# Fitting a minibinder to an 8-oxo-dGTP diphosphatase

The site on this 8-oxo-dGTP diphosphatase, from an unclassified Candidatus Omnitrophota bacterium, poses a problem of mixed chemistry. Its strands carry nonpolar side chains beside charged ones, and the surrounding loops are rich in acids and bases. A binder must cover the nonpolar surface while compensating the polar groups it takes out of water.

Target sequence: MKPHLDVVAGLIKQGDKILISQRKENDTFGLLWEFPGGKIEEGESLEEALKREIKEELGVEIKSKKLIHTFEDETEKLKITVYLLEGEITKGKLQALECNNFAMVSLEKLKEFELAPVDKKILHFLQCNYKATPPEEN

Starting binder, a helical protein of 81 residues: MKFTKEELKELKDEMLDGDNSPSELKEFVKKEVEKILEAPSAEEIYEKLIDLIEELQMYYSSKRLRQVKELIKKKYEESKQ

Structure prediction before any mutation:
């Protein structure tokens, strides 16, 4: 049986803007952008994991809200579940502590960023199912 | 490729320990590393260790994974000297 890797990703909002972070160059998909988060540690709730990862990576406190969706994936060696949690920044000033950079951008503008593959799936889901942004003008 | 005792421990036991990873995942990674280290060439060991790290990094990053990736690269370059 393949072991399970459980990951939390944050849809972290401030107004109509969404927080994304840029991977460090020596990570896989280095310099590509992602919804911030990380691996869930033993004994952590989804909320605890997201709060820890956001504070470690970006230096801010958040209030977690609802689980929006789960994404399943599988490699030859691993089964993966990505839990997308909604959150809001409650305290602190954003800092790039464990990432290359960060940005606060509207959902519409996210398509202009080079996202990692998993995060492209998250964006697609949000564009189809999440009403945080006005309809696109083209 | 030659690893010190401490480097072998980092590869097999501690790559995920700093994150308090579930024991099922830790045991899998340990066994995979042990199997990879039995490969007949430095190139095969390098490629498979990097593949393992990069598979994890597809879904999350950590300081420890980055440190281990750099260690593997360093040891491979040393093996070519």
């Amino acid at each position: 049986m393949k072991p399970h890797l459980d990951v939390v990703a944050g849809l972290i909002k401030q107004g109509d803007k969404i927080l994304i972070s840029q991977r460090k160059e020596n990570d896989t998909f280095g310099l590509l952008w992602e919804f911030p988060g990380g691996k869930i540690e033993e004994g952590e709730s989804l909320e605890e994991a997201l709060k820890r990862e956001i504070k470690e990576e970006l230096g801010v406190e958040i209030k977690s809200k609802k689980l929006i969706h789960t994404f399943e994936d599988e490699t030859e060696k691993l089964k993966i579940t990505v839990y997308l949690l909604e959150g809001e920044i409650t305290k602190g000033k954003l800092q790039a502590l464990e990432c290359n950079n960060f940005a606060m951008v509207s959902l519409e503008k996210l398509k202009e960023f080079e996202l990692a593959p998993v995060d492209k799936k998250i964006l697609h889901f949000l564009q189809c199912n999440y009403k945080a942004t006005p309809p696109e003008e083209n | 490729m030659k690893f010190t005792k401490e480097e072998l421990k980092e590869l097999k036991d501690e790559m995920l320990d700093g994150d308090n990873s579930p024991s099922e995942l830790k045991e899998f990674v340990k066994k995979e590393v042990e199997k990879i280290l039995e490969a007949p060439s430095a190139e095969e060991i390098y490629e498979k260790l990097i593949d393992l790290i990069e598979e994890l990094q597809m879904y999350y990053s950590s300081k420890r994974l980055r440190q281990v990736k750099e260690l593997i690269k360093k040891k491979y370059e040393e093996s070519k000297q």

All structures and binding outcomes here are computational estimates, and none has been measured. Each candidate is made from the best design so far and compared with it. Replacements are always in the binder, and target residues are labelled as such.

## Y59→L + K63→R + E70→M

Y59 lies against target L5, T75, I80 and V118 and hydrogen-bonds to target D73. K63 and E70 graze target E98 and N26, respectively.

Computed binding goes down sharply. R63 gains a salt bridge to target E98, and M70 has no stable partner. L59 keeps some nonpolar contact but loses target D73, T75 and V118, probably the main cost.

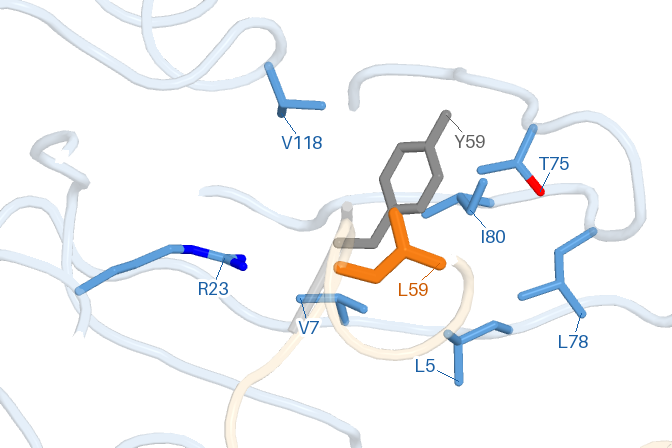
Y59→L near target L5, I80 and V118, with the old side chain gray, the new one orange and target residues blue. Here and below, any dashes link polar atoms that lie close in one sampled model; the text counts only contacts that most of the models share.

## D19→A + E70→V

D19, in a loop, has no lasting contact with the target, and E70, in helix 4, only brushes target N26.

Computed binding is essentially unchanged. A19 and V70 are just as peripheral, which may explain why losing both charges matters little.

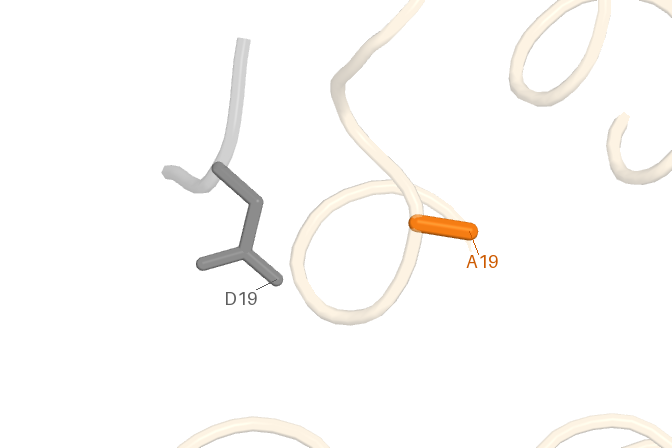
D19→A, with the old binder laid onto the new pose and no target residue close enough to draw.

## L52→K + Y59→F

Both positions lie in helix 3, where L52 skims target K77 and Y59 bonds to target D73.

This is a far poorer predicted binder, with no reliable pose. Phenylalanine lacks the hydroxyl that suits target D73, and K52 might repel target K77, but neither explanation can be checked against contacts.

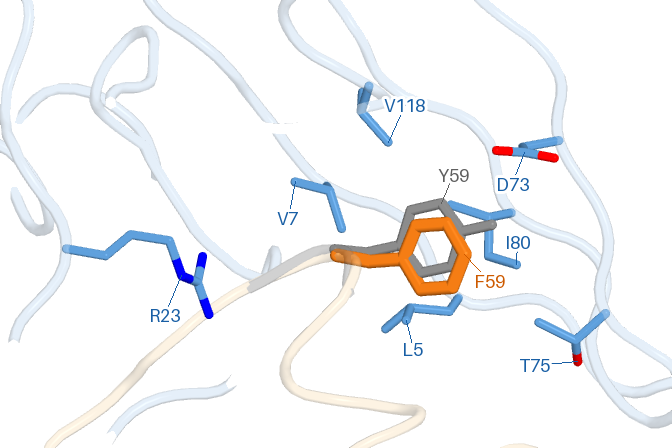
Y59→F near target L5, D73, T75 and I80.

## N20→T + Y60→M

Loop residue N20 rests on target E41 and shares a backbone hydrogen bond with target E42. Y60 covers target L5, G38 and K39.

Computed binding stays about level. T20 keeps the same contacts, as is reasonable for a backbone interaction. M60 still reaches target L5 and K39, apparently doing much of the ring's work.

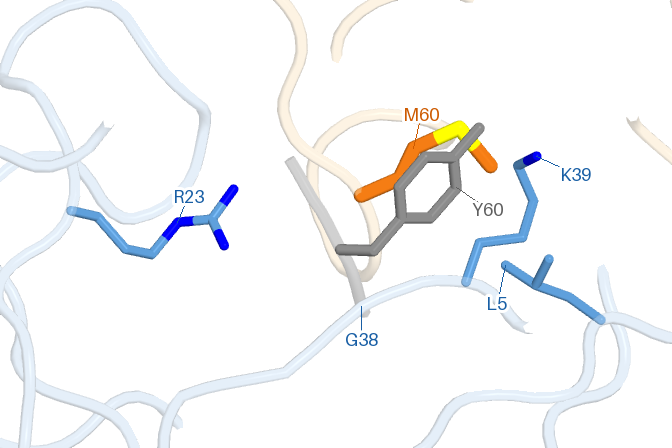
Y60→M beside target L5, G38 and K39.

## E54→N + M58→T

In helix 3, E54 hardly reaches target T28, while M58 lies against target F29.

Computed binding goes up, and both replacements are carried forward. N54 sits against target T28 and hydrogen-bonds to it, while T58 keeps contact with target F29. Shorter polar side chains seem to fit this target loop, even though binder R66 loses its salt bridge to target E98.

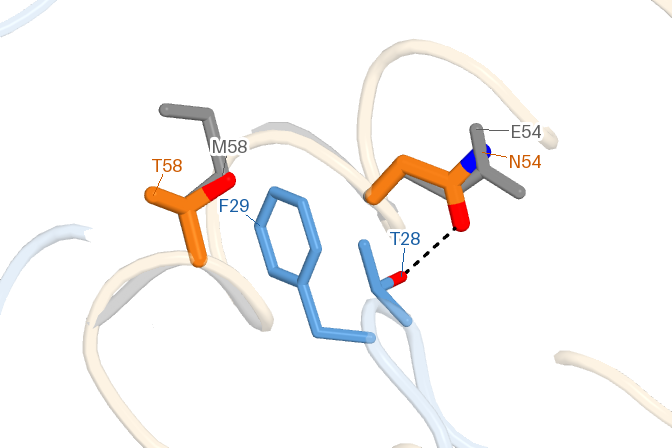
E54→N + M58→T beside target T28 and F29.

## E55→K + Y60→F + S61→L

E55 hydrogen-bonds to target T75 and touches target K77 and L78. In the following loop, Y60 covers target L5, G38 and K39, and S61 grazes target D27.

The candidate is a better predicted binder and becomes the best design so far. K55 has no stable contact, F60 keeps the tyrosine's partners, and L61 settles against target R23 and D27. Elsewhere, binder E32 meets target K77 and binder K63 pairs with target E98. Leucine may help by covering the carbon portions of charged side chains, though its contribution is not isolated.

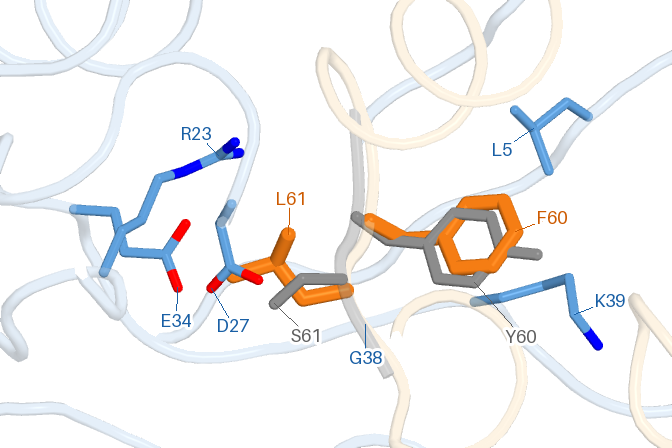
Y60→F + S61→L among target L5, R23, D27 and K39.

## P22→K + K55→L

P22, in a loop, lightly touches target E42, and K55 has no regular partner.

Computed binding hardly moves. K22 forms a salt bridge with target D6, and L55 meets target T75 and L78. The contacts do not explain why these additions bring no gain.

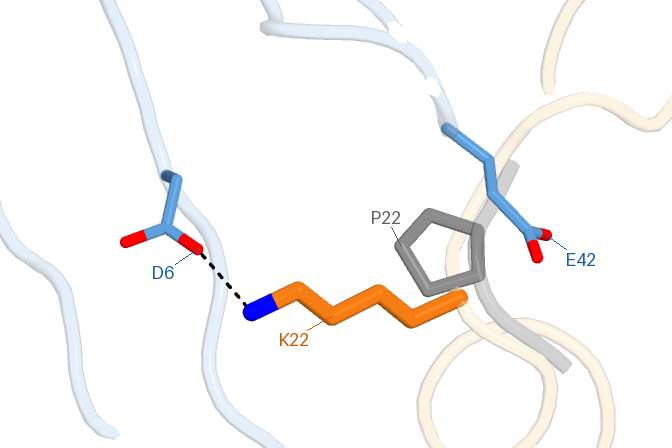
P22→K near target D6 and E42.

## L25→R + F28→W + K63→R

In helix 2, L25 skirts target P3, H4, L5, K39 and L78, and F28 rests on target P3, K77 and L78. K63 pairs with target E98.

Computed binding goes down. W28 and R63 keep their predecessors' partners. R25 bonds to the backbone of target H4 but brings positive charge near target K39. Repulsion may be why binder N20 and S21 lose their hydrogen bonds to the target.

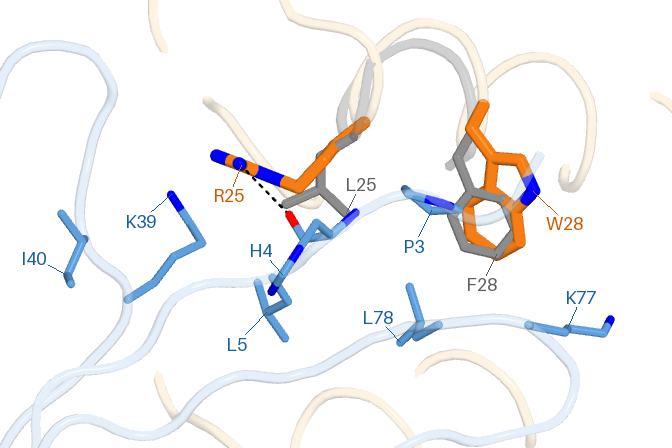
L25→R + F28→W near target P3, H4, K39 and K77.

## N54→T + R66→Y

N54 hydrogen-bonds to target T28. R66, in helix 4, lies along target K24, forms a salt bridge with target D27 and bonds to the backbone of target E98.

The result is a much poorer predicted binder. T54 scarcely reaches target T28, and Y66 touches only target N26. Binder Q57, T58 and K69 also lose hydrogen bonds, suggesting that a connected polar network is disturbed.

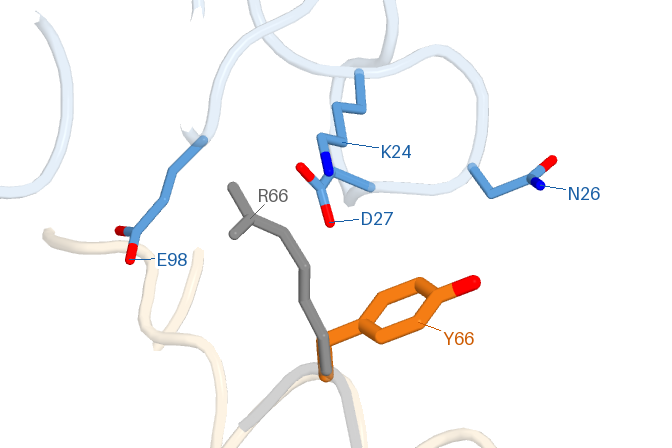
R66→Y among target K24, N26, D27 and E98.

## F60→L + L61→Q + K69→R

F60 covers target L5, G38 and K39, L61 lies on target R23 and D27, and K69 bonds to the backbone of target N26.

Computed binding falls steeply. Q61 and R69 hydrogen-bond to target E34 and T28, respectively, but L60 loses target G38 and Q61 loses target D27. The new bonds probably fail to repay the lost packing.

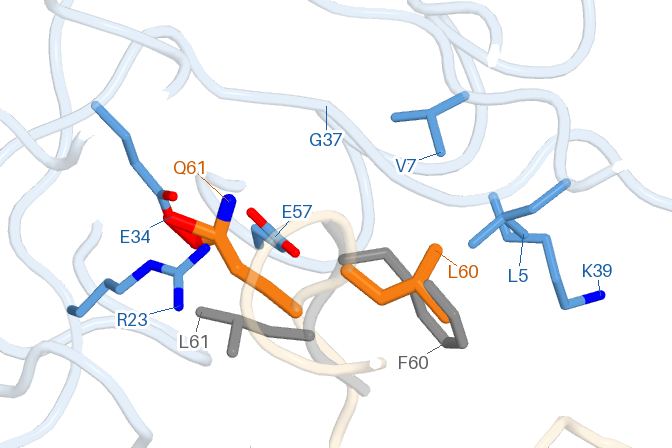
F60→L + L61→Q near target L5, R23, E34 and K39.

## P22→K + N54→D + L56→F

P22 and L56 make glancing contact with target E42 and L78, respectively, while N54 bonds to target T28.

Computed binding remains much the same. K22 pairs with target D6, and F56 leans on target L78. D54, similar in shape to asparagine, preserves the hydrogen bond, which may be why it is tolerated.

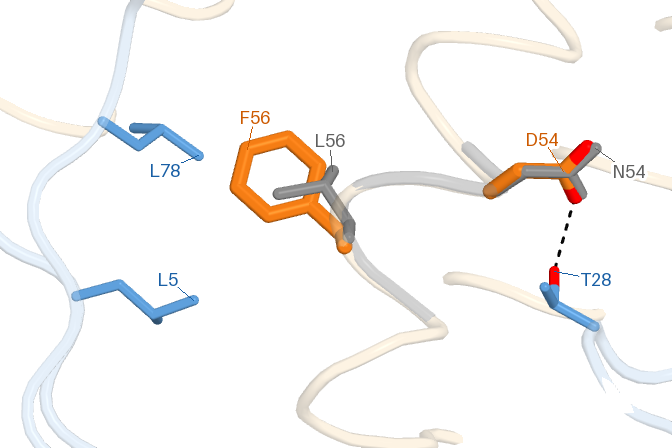
N54→D + L56→F near target L5, T28 and L78.

## L16→F + L61→S

L16, in a loop, just reaches target K39, and L61 covers target R23 and D27.

Computed binding goes down by a wide margin. F16 has no lasting contact, and S61 hydrogen-bonds to both of the leucine's partners. Such bonds compete with water and may be worth less than nonpolar cover, although F16 could share the blame.

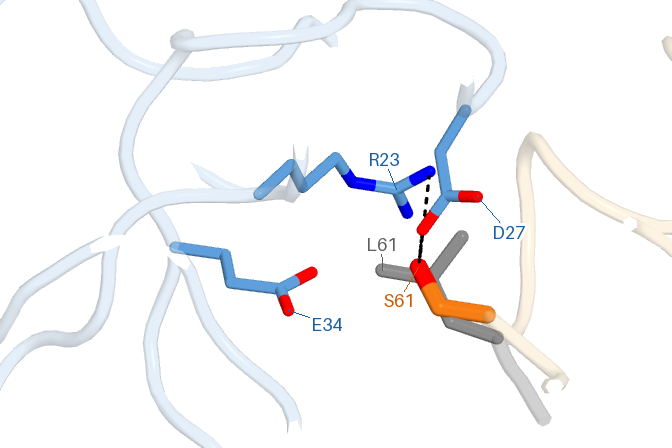
L61→S beside target R23, D27 and E34.

## P22→N + F60→D + R66→I

P22 brushes target E42, F60 lies over target L5, G38 and K39, and R66 engages target K24, D27 and E98.

This candidate is a far poorer predicted binder and cannot be placed on the target with confidence. Plausibly, aspartate is costly to bury beside target L5, and isoleucine cannot replace arginine's polar bonds.

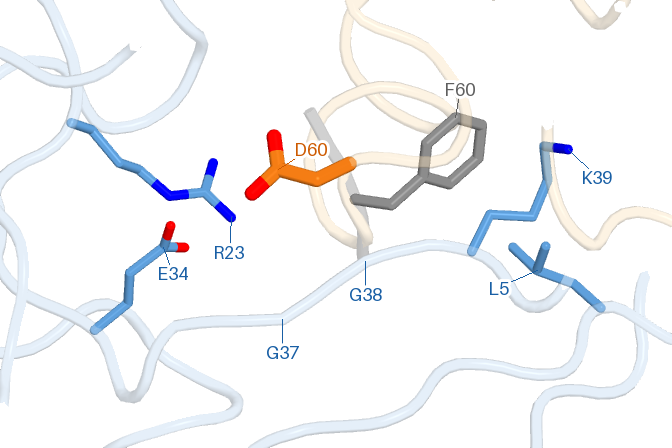
F60→D laid onto the earlier design's pose, near target L5, G38 and K39.

## K12→M + T58→M + K63→R

K12, in helix 1, has no stable target contact. T58 touches target F29 and bonds through its backbone to target R23, while K63 pairs with target E98.

Computed binding declines. M12 stays uninvolved and R63 keeps the salt bridge. M58 retains target F29 but loses the backbone bond, and binder N54 fits less closely against target T28. The longer side chain may shift helix 3.

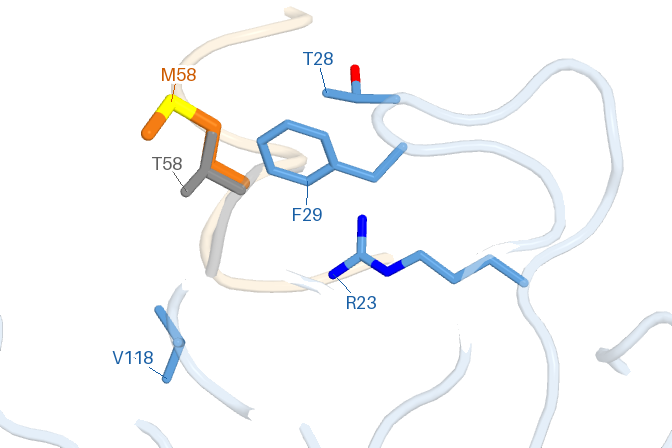
T58→M near target R23, T28 and F29.

## F28→R + L61→Y + K69→L

F28 rests on target P3, K77 and L78, and L61 on target R23 and D27. K69 bonds to the backbone of target N26.

Computed binding drops heavily, and no dependable pose emerges. Repulsion between R28 and target K77, crowding by Y61 and the loss of lysine's hydrogen bond are all possible causes.

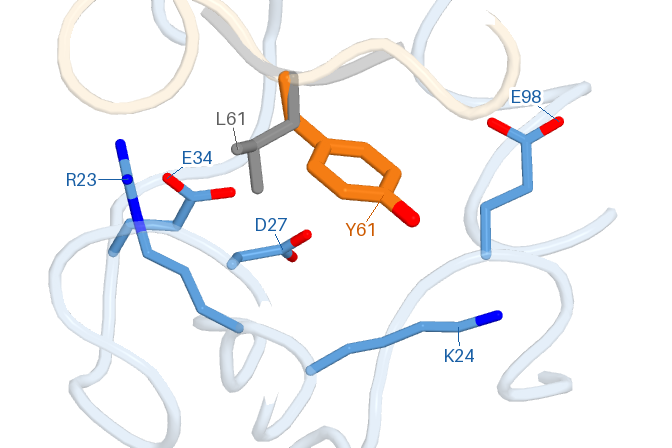
L61→Y laid onto the earlier design's pose, near target R23, D27 and E34.

## N20→R + N54→T + R66→Y

N20 contacts target E41 and E42, N54 bonds to target T28, and R66 links target D27 and E98.

These replacements give a much poorer predicted binder. R20 preserves the loop contacts, but T54 and Y66 lose their predecessors' polar bonds, and binder L61 leaves target R23 and D27. The damage probably comes from the pair already tried without R20.

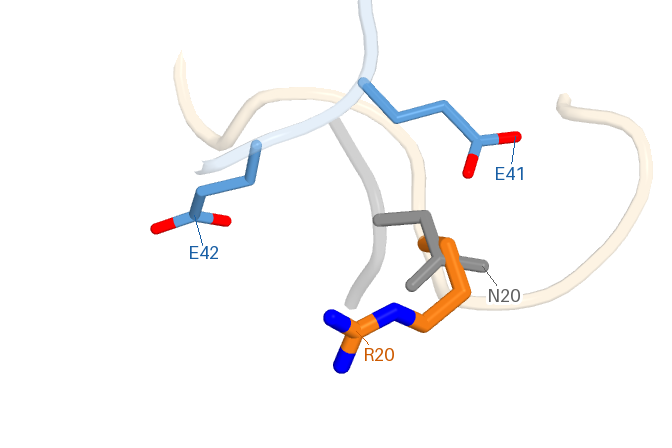
N20→R beside target E41 and E42.

## F28→W + L61→M

F28 sits against target P3, K77 and L78, and L61 against target R23 and D27.

Computed binding goes down. Both new side chains keep these partners, while binder E32 loses its packing against target K77. The contacts explain little, though a subtle mismatch of shape is possible.

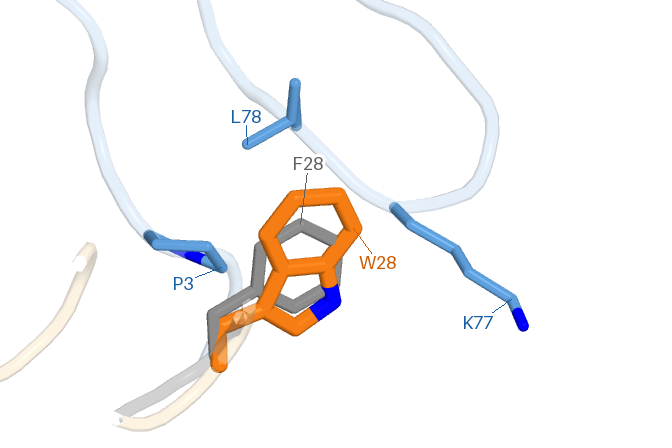
F28→W beside target P3, K77 and L78.

## D17→Q + Q57→R + R66→Y

D17 lies near the like charge of target E41. Q57 hydrogen-bonds to target R23 and T28, and R66 links target D27 and E98.

Computed binding is far lower. Q17 removes one like-charge pairing, but R57 creates another with target R23, even as it forms salt bridges with target D27 and E34. Y66 touches target K24, N26 and D27 without polar bonds. The losses at 57 and 66 likely outweigh the new bridges.

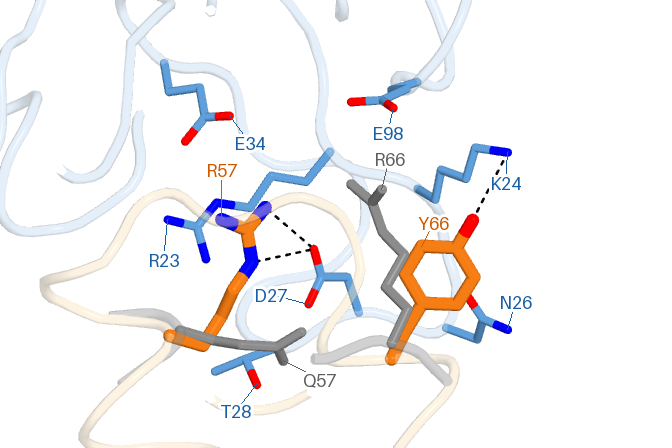
Q57→R + R66→Y among target R23, D27, T28 and E34.

## N20→D + F28→W + R66→T

N20 lies on target E41, F28 covers target P3, K77 and L78, and R66 spans target K24, D27 and E98.

The candidate is a far poorer predicted binder. D20 keeps its backbone bond but puts an acid beside target E41, and W28 retains the same partners. T66 only hydrogen-bonds to target D27, so arginine's reach and charge are probably missed.

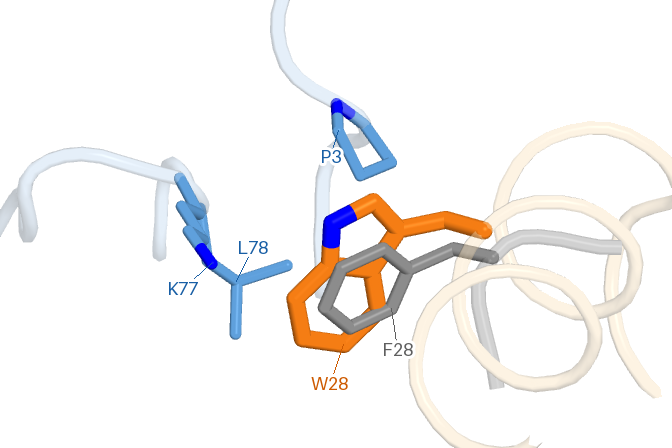
F28→W near target P3, K77 and L78.

## What this target wants from a binder

The best design overall carries E54→N + E55→K + M58→T + Y60→F + S61→L. It is a far better predicted binder than the start, and its interface is modelled with confidence.

Final sequence: MKFTKEELKELKDEMLDGDNSPSELKEFVKKEVEKILEAPSAEEIYEKLIDLINKLQTYFLSKRLRQVKELIKKKYEESKQ

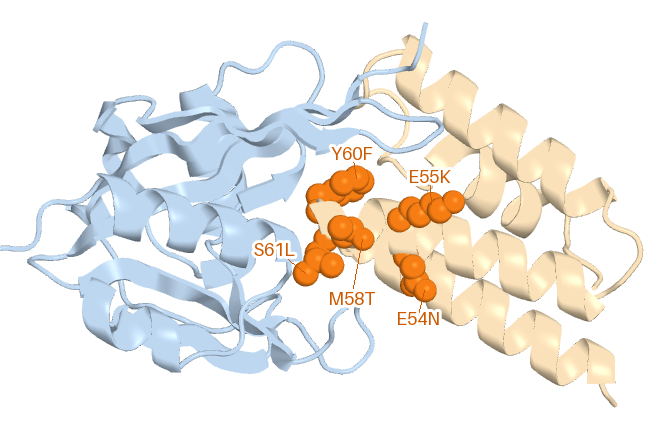
The final complex, with the target pale blue, the binder pale orange and side chains that differ from the start as orange spheres.

Because every candidate combines replacements, preferences at single positions are inferences. At the centre, the predictions favor tyrosine at 59, covering target L5, I80 and V118 while bonding to target D73. They favor phenylalanine at 60, though tyrosine and methionine appear workable in the starting design, and leucine at 61, over target R23 and D27.

Around this centre, they favor a short hydrogen-bonding side chain at 54 (asparagine or aspartate), glutamine at 57, threonine at 58 and arginine at 66, which links target D27 and E98. Phenylalanine at 28 and the backbone at 20 support the edges.

The predictions argue against removing R66 or the hydroxyl of Y59, placing an acid at 60 or a polar residue at 61, and bringing positive charge near target R23 or K39. Tryptophan at 28 and arginine at 63 appear only in poorer predicted binders. Added salt bridges at the rim bring no dependable gain in computed binding, so the central packing and its neighbouring hydrogen bonds come first.